# A minibinder against a Planosporangium anti-sigma factor antagonist

A serine at the start of a helix marked the binding site on the target, an anti-sigma factor antagonist from Planosporangium (the sequence may represent one domain). Near it lay a nonpolar helical surface edged with charged residues. All structures and binding changes below came from computational modelling, and none was measured.

Target sequence: MATPRTFLLVDEQAGDPDGDTVLRIRGELDLSTAEQLRAAAAPYLTAGGRLVLDLSEVTFCDSTGLAVLVGFHKRLAASGGGLELYAPVQRVRHLLHITGLNRVFRVRTEGEEAAPR

Starting minibinder, 92 residues: HFSEEEREEREEALEELLEYLRKLYAAAVANDSDLAENIFRIRDIKDPKEILALRYALQAMLSDDVEESKEYLERAIEIAEEMLEENREEAQ

Predicted complex (target, then binder):
Amino acid sequence: MATPRTFLLVDEQAGDPDGDTVLRIRGELDLSTAEQLRAAAAPYLTAGGRLVLDLSEVTFCDSTGLAVLVGFHKRLAASGGGLELYAPVQRVRHLLHITGLNRVFRVRTEGEEAAPR
Amino acid sequence: HFSEEEREEREEALEELLEYLRKLYAAAVANDSDLAENIFRIRDIKDPKEILALRYALQAMLSDDVEESKEYLERAIEIAEEMLEENREEAQ
């Protein structure tokens, strides 16, 4: 059986203590997974740093998924931090483009490294 | 006639879009500062006018100004209403 469309896995990446928090996300961003993603990201939204979402294994995102990301963007900006999207697949990049969110979100392509502090 | 059936399916989809936009507008009027929690689902948007309406809805969610958010949502609603009106006129 194929992986259910309602699953989402979120994994904090090991990294530099003074560096960005990286959450690796696998699965789908939609109505059924939105609350799970909000809960997983919540500890990092008020810390005042950059939050990186690794979207390289996100296979689907709809308007609900975008709304969640917009919420993260606003919460991080209000706390003095920022949101970065890492390596979204072509389907997700297309959705960002047609909605104009590619001009709002900081998007980094696969293979690029965030500058160290 | 398959043309009439297609028009009816489109009308239903446009009414669903309007319902979502009006929910977002109601949240904005209630001064709900977290419009992102008022979730709507548009899974596969291909119509340019639907995309424009979605862009306005997202701009409303991005704005920190309740009145600006309401203005963006009014624009999105107007677009959806125009699409619905045009779709009904095709039945004439």
């Amino acid at each position: 059986m194929a992986t259910p469309r309602t699953f989402l896995l979120v994994d904090e990446q090991a990294g530099d203590p003074d560096g960005d928090t990286v959450l690796r996300i696998r699965g789908e961003l939609d109505l059924s997974t939105a609350e799970q993603l909000r809960a997983a990201a919540a500890p990092y939204l008020t810390a005042g740093g950059r939050l990186v979402l690794d979207l390289s294994e996100v296979t689907f995102c709809d308007s609900t998924g975008l709304a969640v990301l917009v919420g993260f963007h606003k919460r991080l900006a209000a706390s003095g931090g920022g949101l970065e999207l890492y390596a979204p697949v072509q389907r997700v990049r297309h959705l960002l483009h047609i909605t104009g969110l590619n001009r709002v979100f900081r998007v980094r392509t696969e293979g690029e490294e965030a500058a160290p502090r | 006639h398959f043309s009439e059936e297609e028009r009816e399916e489109r009308e239903e989809a446009l009414e669903e879009l309007l319902e979502y936009l009006r929910k977002l507008y109601a949240a904005a009027v209630a001064n709900d500062s977290d419009l992102a929690e008022n979730i709507f689902r548009i899974r596969d948007i291909k119509d340019p006018k639907e995309i424009l309406a979605l862009r306005y809805a997202l701009q409303a969610m991005l704005s920190d100004d309740v009145e600006e958010s309401k203005e963006y949502l009014e624009r999105a609603i107007e677009i959806a209403e125009e699409m619905l009106e045009e779709n009904r006129e095709e039945a004439q």

Initially, a binder loop hydrogen-bonded through its backbone to that serine, target S63, and to neighbouring T64. The binder's second helix rested on target L66, A67, V70, I98, T99, L101 and V104. Each mutant was built on and compared with the parent, the best design up to that point. Swaps always refer to the binder.

## R43D and L54H

R43D with L54H was expected to weaken binding greatly. In the parent, loop residue R43 only grazed target F60, while helical L54 lay against target T99. The mutant could not be placed reliably, leaving its contacts unknown. Burying a polar histidine may have been costly, as may bringing an aspartate near target D62.

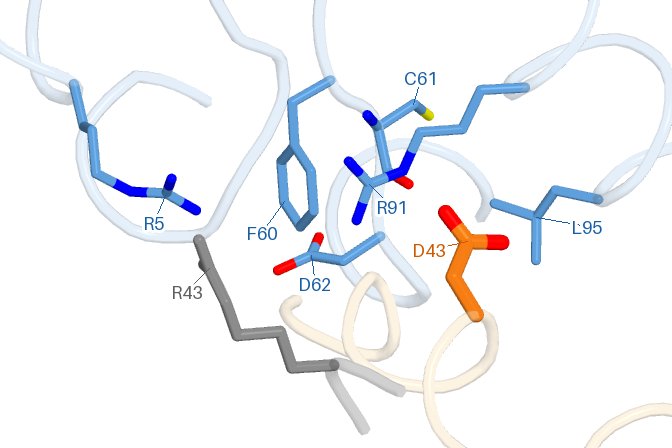
R43D overlaid on the parent's pose near target F60, D62 and R91, with the old side chain gray, the new one orange and target residues blue. Only one of the repeated predictions is pictured each time, with dashes for its possible hydrogen bonds; the text follows the consensus of the predictions, so the two can differ.

## R55L and S63E

On this prediction, R55L with S63E would make binding much weaker. Helical R55 had leaned on target T99, and the binder's own S63, in the loop beyond, had hydrogen-bonded through its backbone to target K74. No dependable complex emerged. Glutamate might seem a natural partner for lysine, but the original bond used the main chain and needed no side-chain charge.

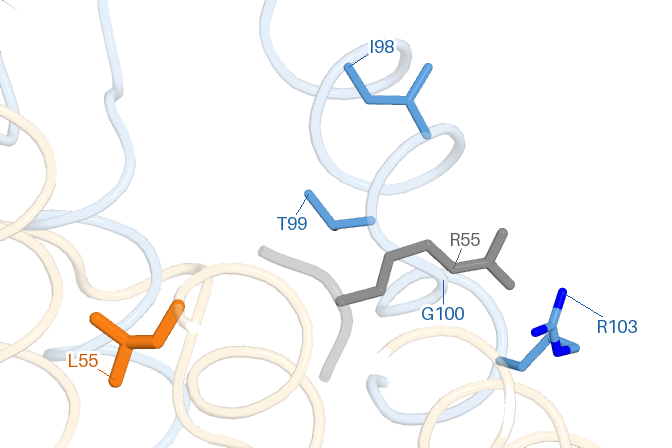
R55L overlaid on the parent's pose beside target I98, T99 and R103.

## I45Y and D64N

Introducing I45Y and D64N into the binder raised its predicted affinity. In the loop, I45 had scarcely reached target I98, whereas Y45 packed against target L95 and I98 and hydrogen-bonded to the backbone of target S63. N64, in the other loop, gave up the salt bridge from D64 to target K74. Tyrosine's nonpolar ring and polar tip probably outweighed that loss, although the swaps were not separated. This mutant became the parent.

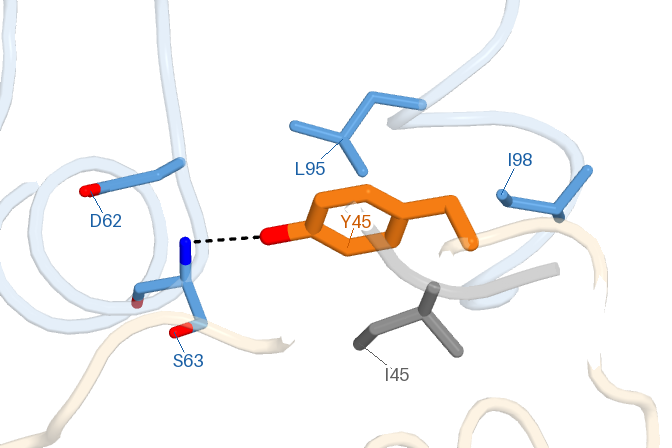
I45Y among target D62, S63, L95 and I98.

## F40M and Y45A

Modelled engagement of the target by the F40M/Y45A mutant waned. Loop residue F40 had made a backbone hydrogen bond to target S63, and Y45 had linked that serine to target L95 and I98. The new arrangement was uncertain, but alanine could supply neither ring nor hydroxyl, a plausible cause of the decline.

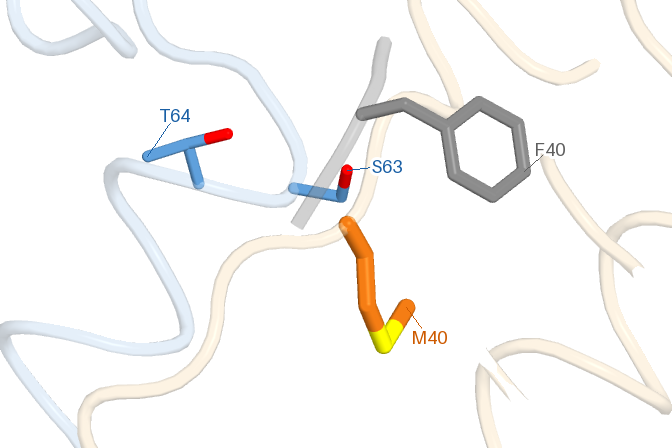
F40M beside target S63 and T64.

## I51W and L58R

The I51W/L58R mutant, modelled with the target, was seemingly a far weaker binder. On the second helix, I51 had covered target I98, and L58 had nestled among target L66, T99 and L101. No trustworthy placement was found. Arginine likely brought a charge into nonpolar surroundings, and tryptophan may have been too bulky.

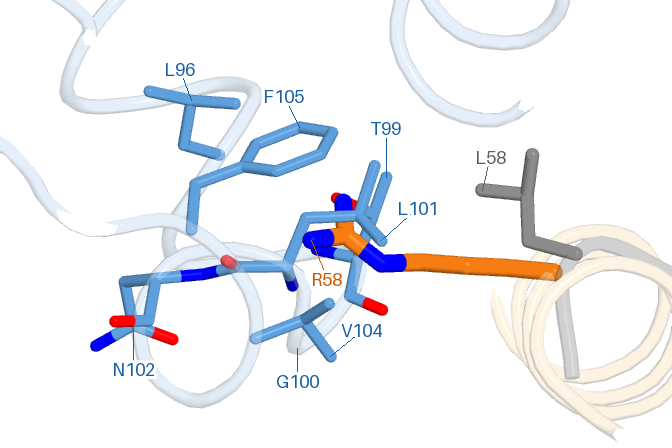
L58R overlaid on the parent's pose near target T99, L101, V104 and F105.

## R55M and L58K

R55M with L58K was expected to impair binding severely. Methionine removed a charge that had sat close to the like charge of target R103, but lysine replaced the leucine contacting target L66, T99 and L101. The complex was again poorly defined. Both positive residues tried at position 58 accompanied large setbacks, suggesting that this patch disfavoured a buried charge.

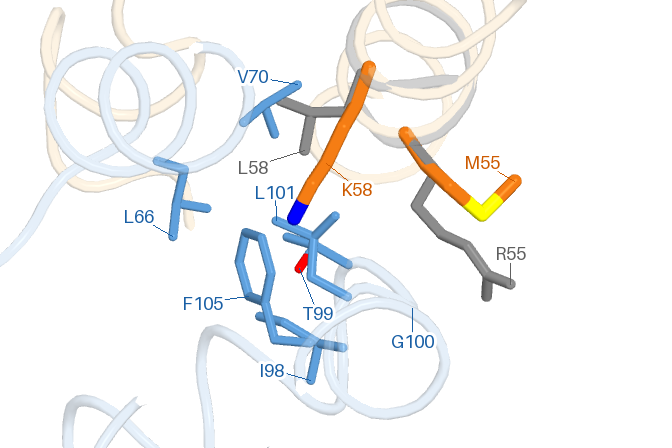
R55M and L58K overlaid on the parent's pose near target L66, T99 and L101.

## I51L and L54N

On this prediction, I51L with L54N would leave binding far weaker. I51 had rested on target I98, and L54 on target S63 and T99; the mutant's contacts could not be established. I51L was chemically mild, so suspicion fell on asparagine, which, like histidine earlier, made position 54 polar.

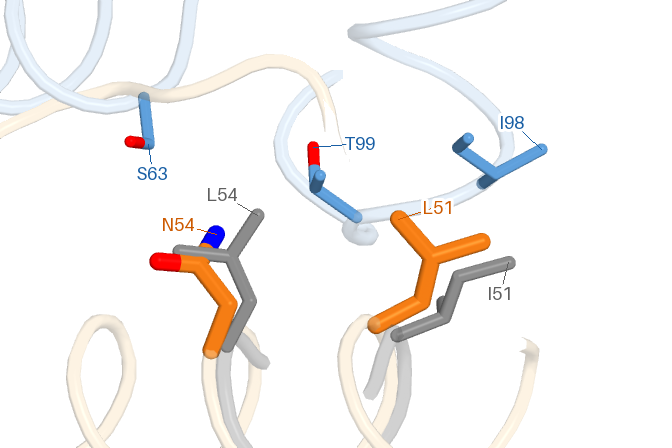
I51L and L54N overlaid on the parent's pose by target S63, I98 and T99.

## I42L and L62F

Introducing I42L and L62F sharply lowered predicted affinity. Loop residue I42 had only brushed target S63, while L62, at the end of the second helix, had fitted against target V70 and V104. The model did not settle on a binding position. Both swaps preserved nonpolar character, which pointed to shape as the difficulty.

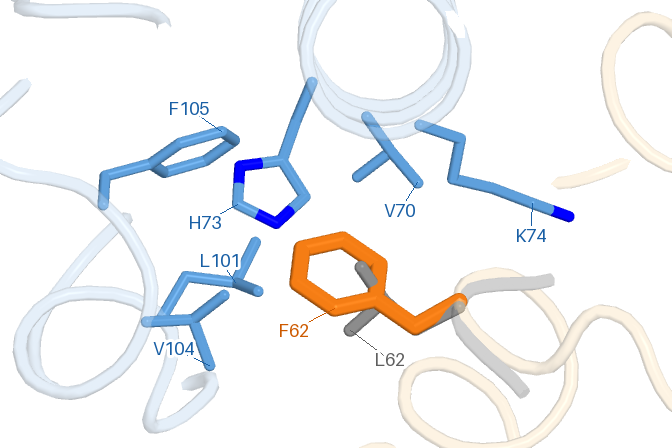
L62F near target V70, H73, L101 and V104.

## Q59I and L62F

Predicted engagement by the Q59I/L62F mutant fell steeply. Helical Q59 had no consistent target contact to lose, while L62 had packed against target V70 and V104. This complex was also unresolved. A similar result with a different companion swap strengthened the inference that phenylalanine fitted poorly at position 62.

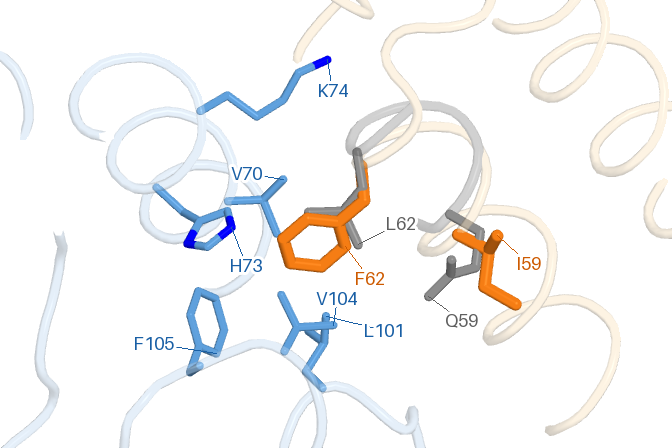
Q59I and L62F, with target V70, L101 and V104.

## F40I and I42V

The F40I/I42V mutant, modelled with the target, was seemingly a much stronger binder. I40 kept the backbone hydrogen bond of F40 to target S63, packed against that serine, and bonded backbone to backbone with target T64. V42 made a backbone hydrogen bond to target S63, which I42 had hardly contacted.

Nearby, binder A36 gained a backbone hydrogen bond to target R38 and packing against target V70, and Y45 added a hydrogen bond to target S63, although binder I39 lost its packing with target T64. The smaller, β-branched side chains may together have seated the loop's main chain better. Both swaps were carried forward in the new parent.

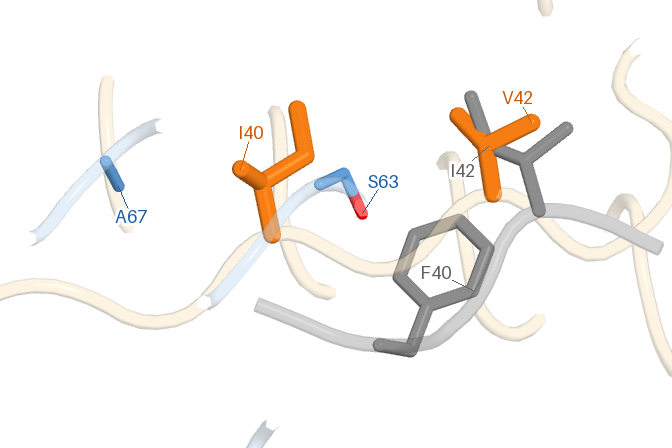
F40I and I42V near target S63 and A67, with the old binder overlaid on the new pose.

## L17M and R41L

L17M with R41L was expected to weaken binding. Position 17, on the first helix, had no steady target contact before or after. Loop residue R41 had lightly touched target L31, S63 and T64, while L41 grazed only the serine. Binder I40 lost its packing on target S63 and its backbone-to-backbone bond with target T64, and binder A36 left target V70. Arginine may therefore have helped to position the loop.

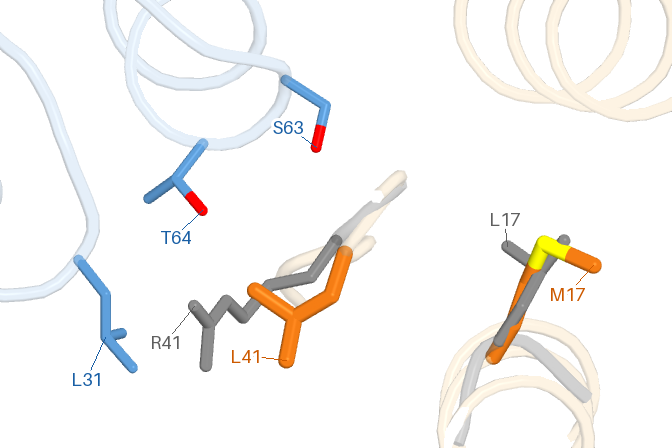
L17M and R41L, with target L31, S63 and T64.

## E37S and Y45L

On this prediction, E37S with Y45L would make binding weaker. Loop residue 37 traded a salt bridge to target R75 for a backbone hydrogen bond to target R38. L45 still reached target L95, but lost tyrosine's packing on target D62 and hydrogen bonding to target S63. Binder I39, R41 and V42 gained packing, while A36 and I40 lost contacts. Nonpolar contact apparently could not replace the polar links surrendered.

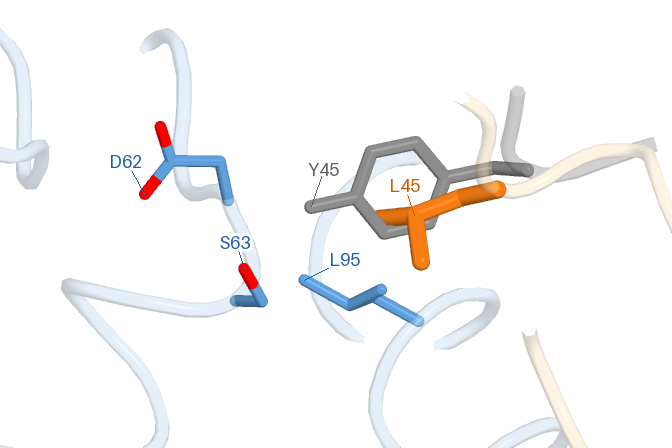
Y45L beside target D62, S63 and L95.

## R41M and R55M

Introducing R41M and R55M greatly reduced predicted affinity. M55 packed against target T99 as arginine had, but M41 retained none of the light contacts of R41. Binder I40 lost its hydrogen bonding to target T64, and binder A36 again left target V70. The resemblance to the R41L mutant implicated the loop, though the contacts did not explain why this drop was larger.

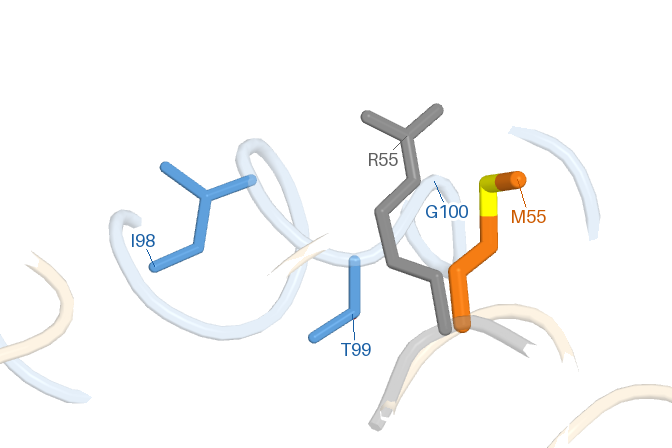
R55M against target I98, T99 and G100.

## R41P and M61H

Modelled engagement by the R41P/M61H mutant waned drastically. R41 had skimmed target L31, S63 and T64, while helical M61 had packed against target A67 and hydrogen-bonded through its backbone to target K74. No reliable arrangement was obtained. Proline may have distorted the loop, and histidine may have suited the nonpolar surface poorly.

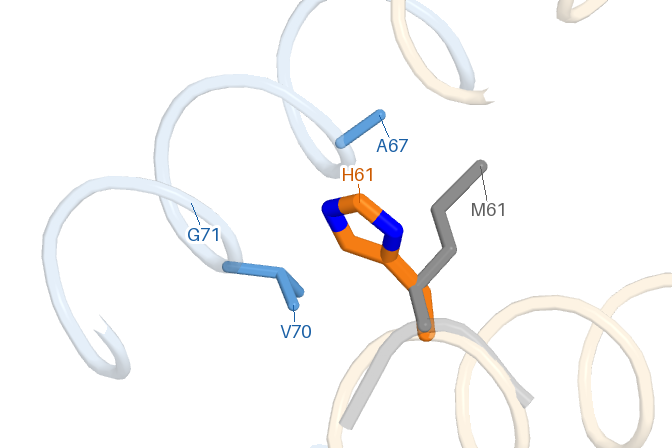
M61H near target A67, V70 and G71.

## V42Q and R55I

The V42Q/R55I mutant was seemingly a far weaker binder in the model. V42 had made a backbone hydrogen bond to target S63, and R55 had lain against target T99. The new contacts were indeterminate. Glutamine may have unsettled the loop, but every mutant lacking R55 also fared badly, so the cause stayed open.

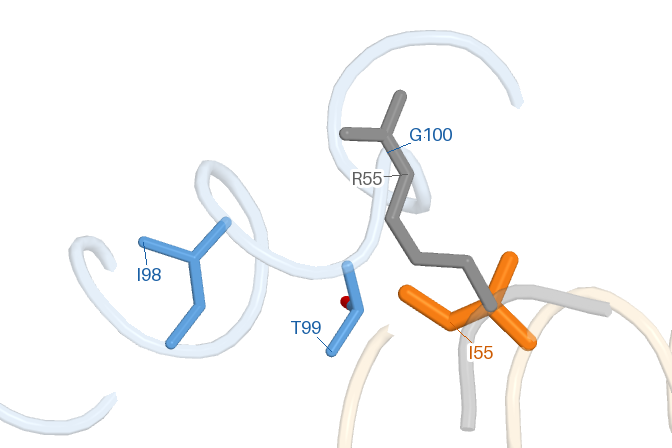
R55I overlaid on the parent's pose by target I98, T99 and G100.

## E37T and M61F

E37T with M61F was expected to weaken binding substantially. T37 lost the salt bridge to target R75 and merely grazed target R38 and A67. F61 kept the backbone bond to target K74, but packed against target V70 and G71 instead of A67. Binder A36 lost its contacts with target R38 and V70, and Y45 lost a hydrogen bond to target S63. Either the missing charge or the rigid ring could have shifted the loop.

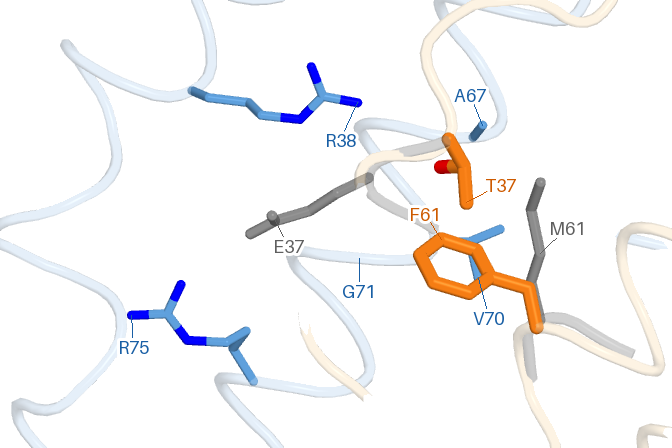
E37T and M61F among target R38, A67, V70, G71 and R75.

## The resulting design

The best design carried F40I, I42V, I45Y and D64N. It was predicted to bind far better than the starting minibinder, and its interface was modelled with confidence.

Final sequence: HFSEEEREEREEALEELLEYLRKLYAAAVANDSDLAENIIRVRDYKDPKEILALRYALQAMLSNDVEESKEYLERAIEIAEEMLEENREEAQ

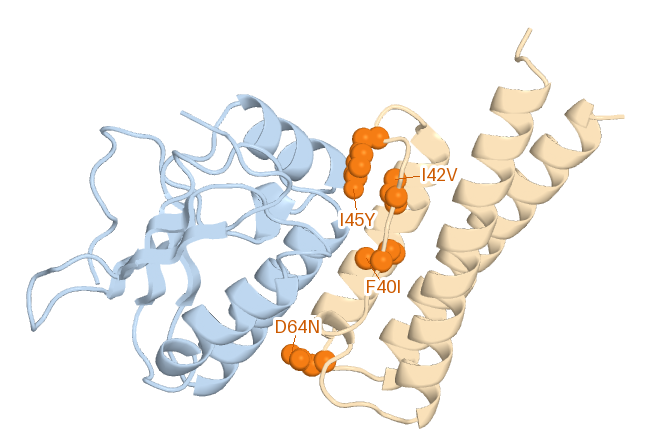
The whole final complex, with the target pale blue, the binder pale orange and side chains that differ from the start as orange spheres.

## What the predictions favoured

Around target S63 and T64, the predictions favoured a loop that hydrogen-bonded through its backbone, with compact, branched residues at binder positions 40 and 42. Tyrosine at 45 suited the boundary between that serine and nonpolar target L95. Binder E37 paired with target R75, and R41 appeared to support the loop despite its own slight contacts. Target K74 was held by the backbone of binder residues 61 and 63, and its salt bridge seemed dispensable.

On the second helix, the predictions favoured aliphatic I51, L54, L58 and L62 against target I98, T99, L66, L101, V70 and V104, with flexible M61 over target A67 and arginine retained at 55. They argued against polar residues at 54, positive charge at 58, rings at 51, 61 or 62, and replacing E37, R41 or Y45. Because swaps always came in pairs, these preferences for individual positions remained inferences.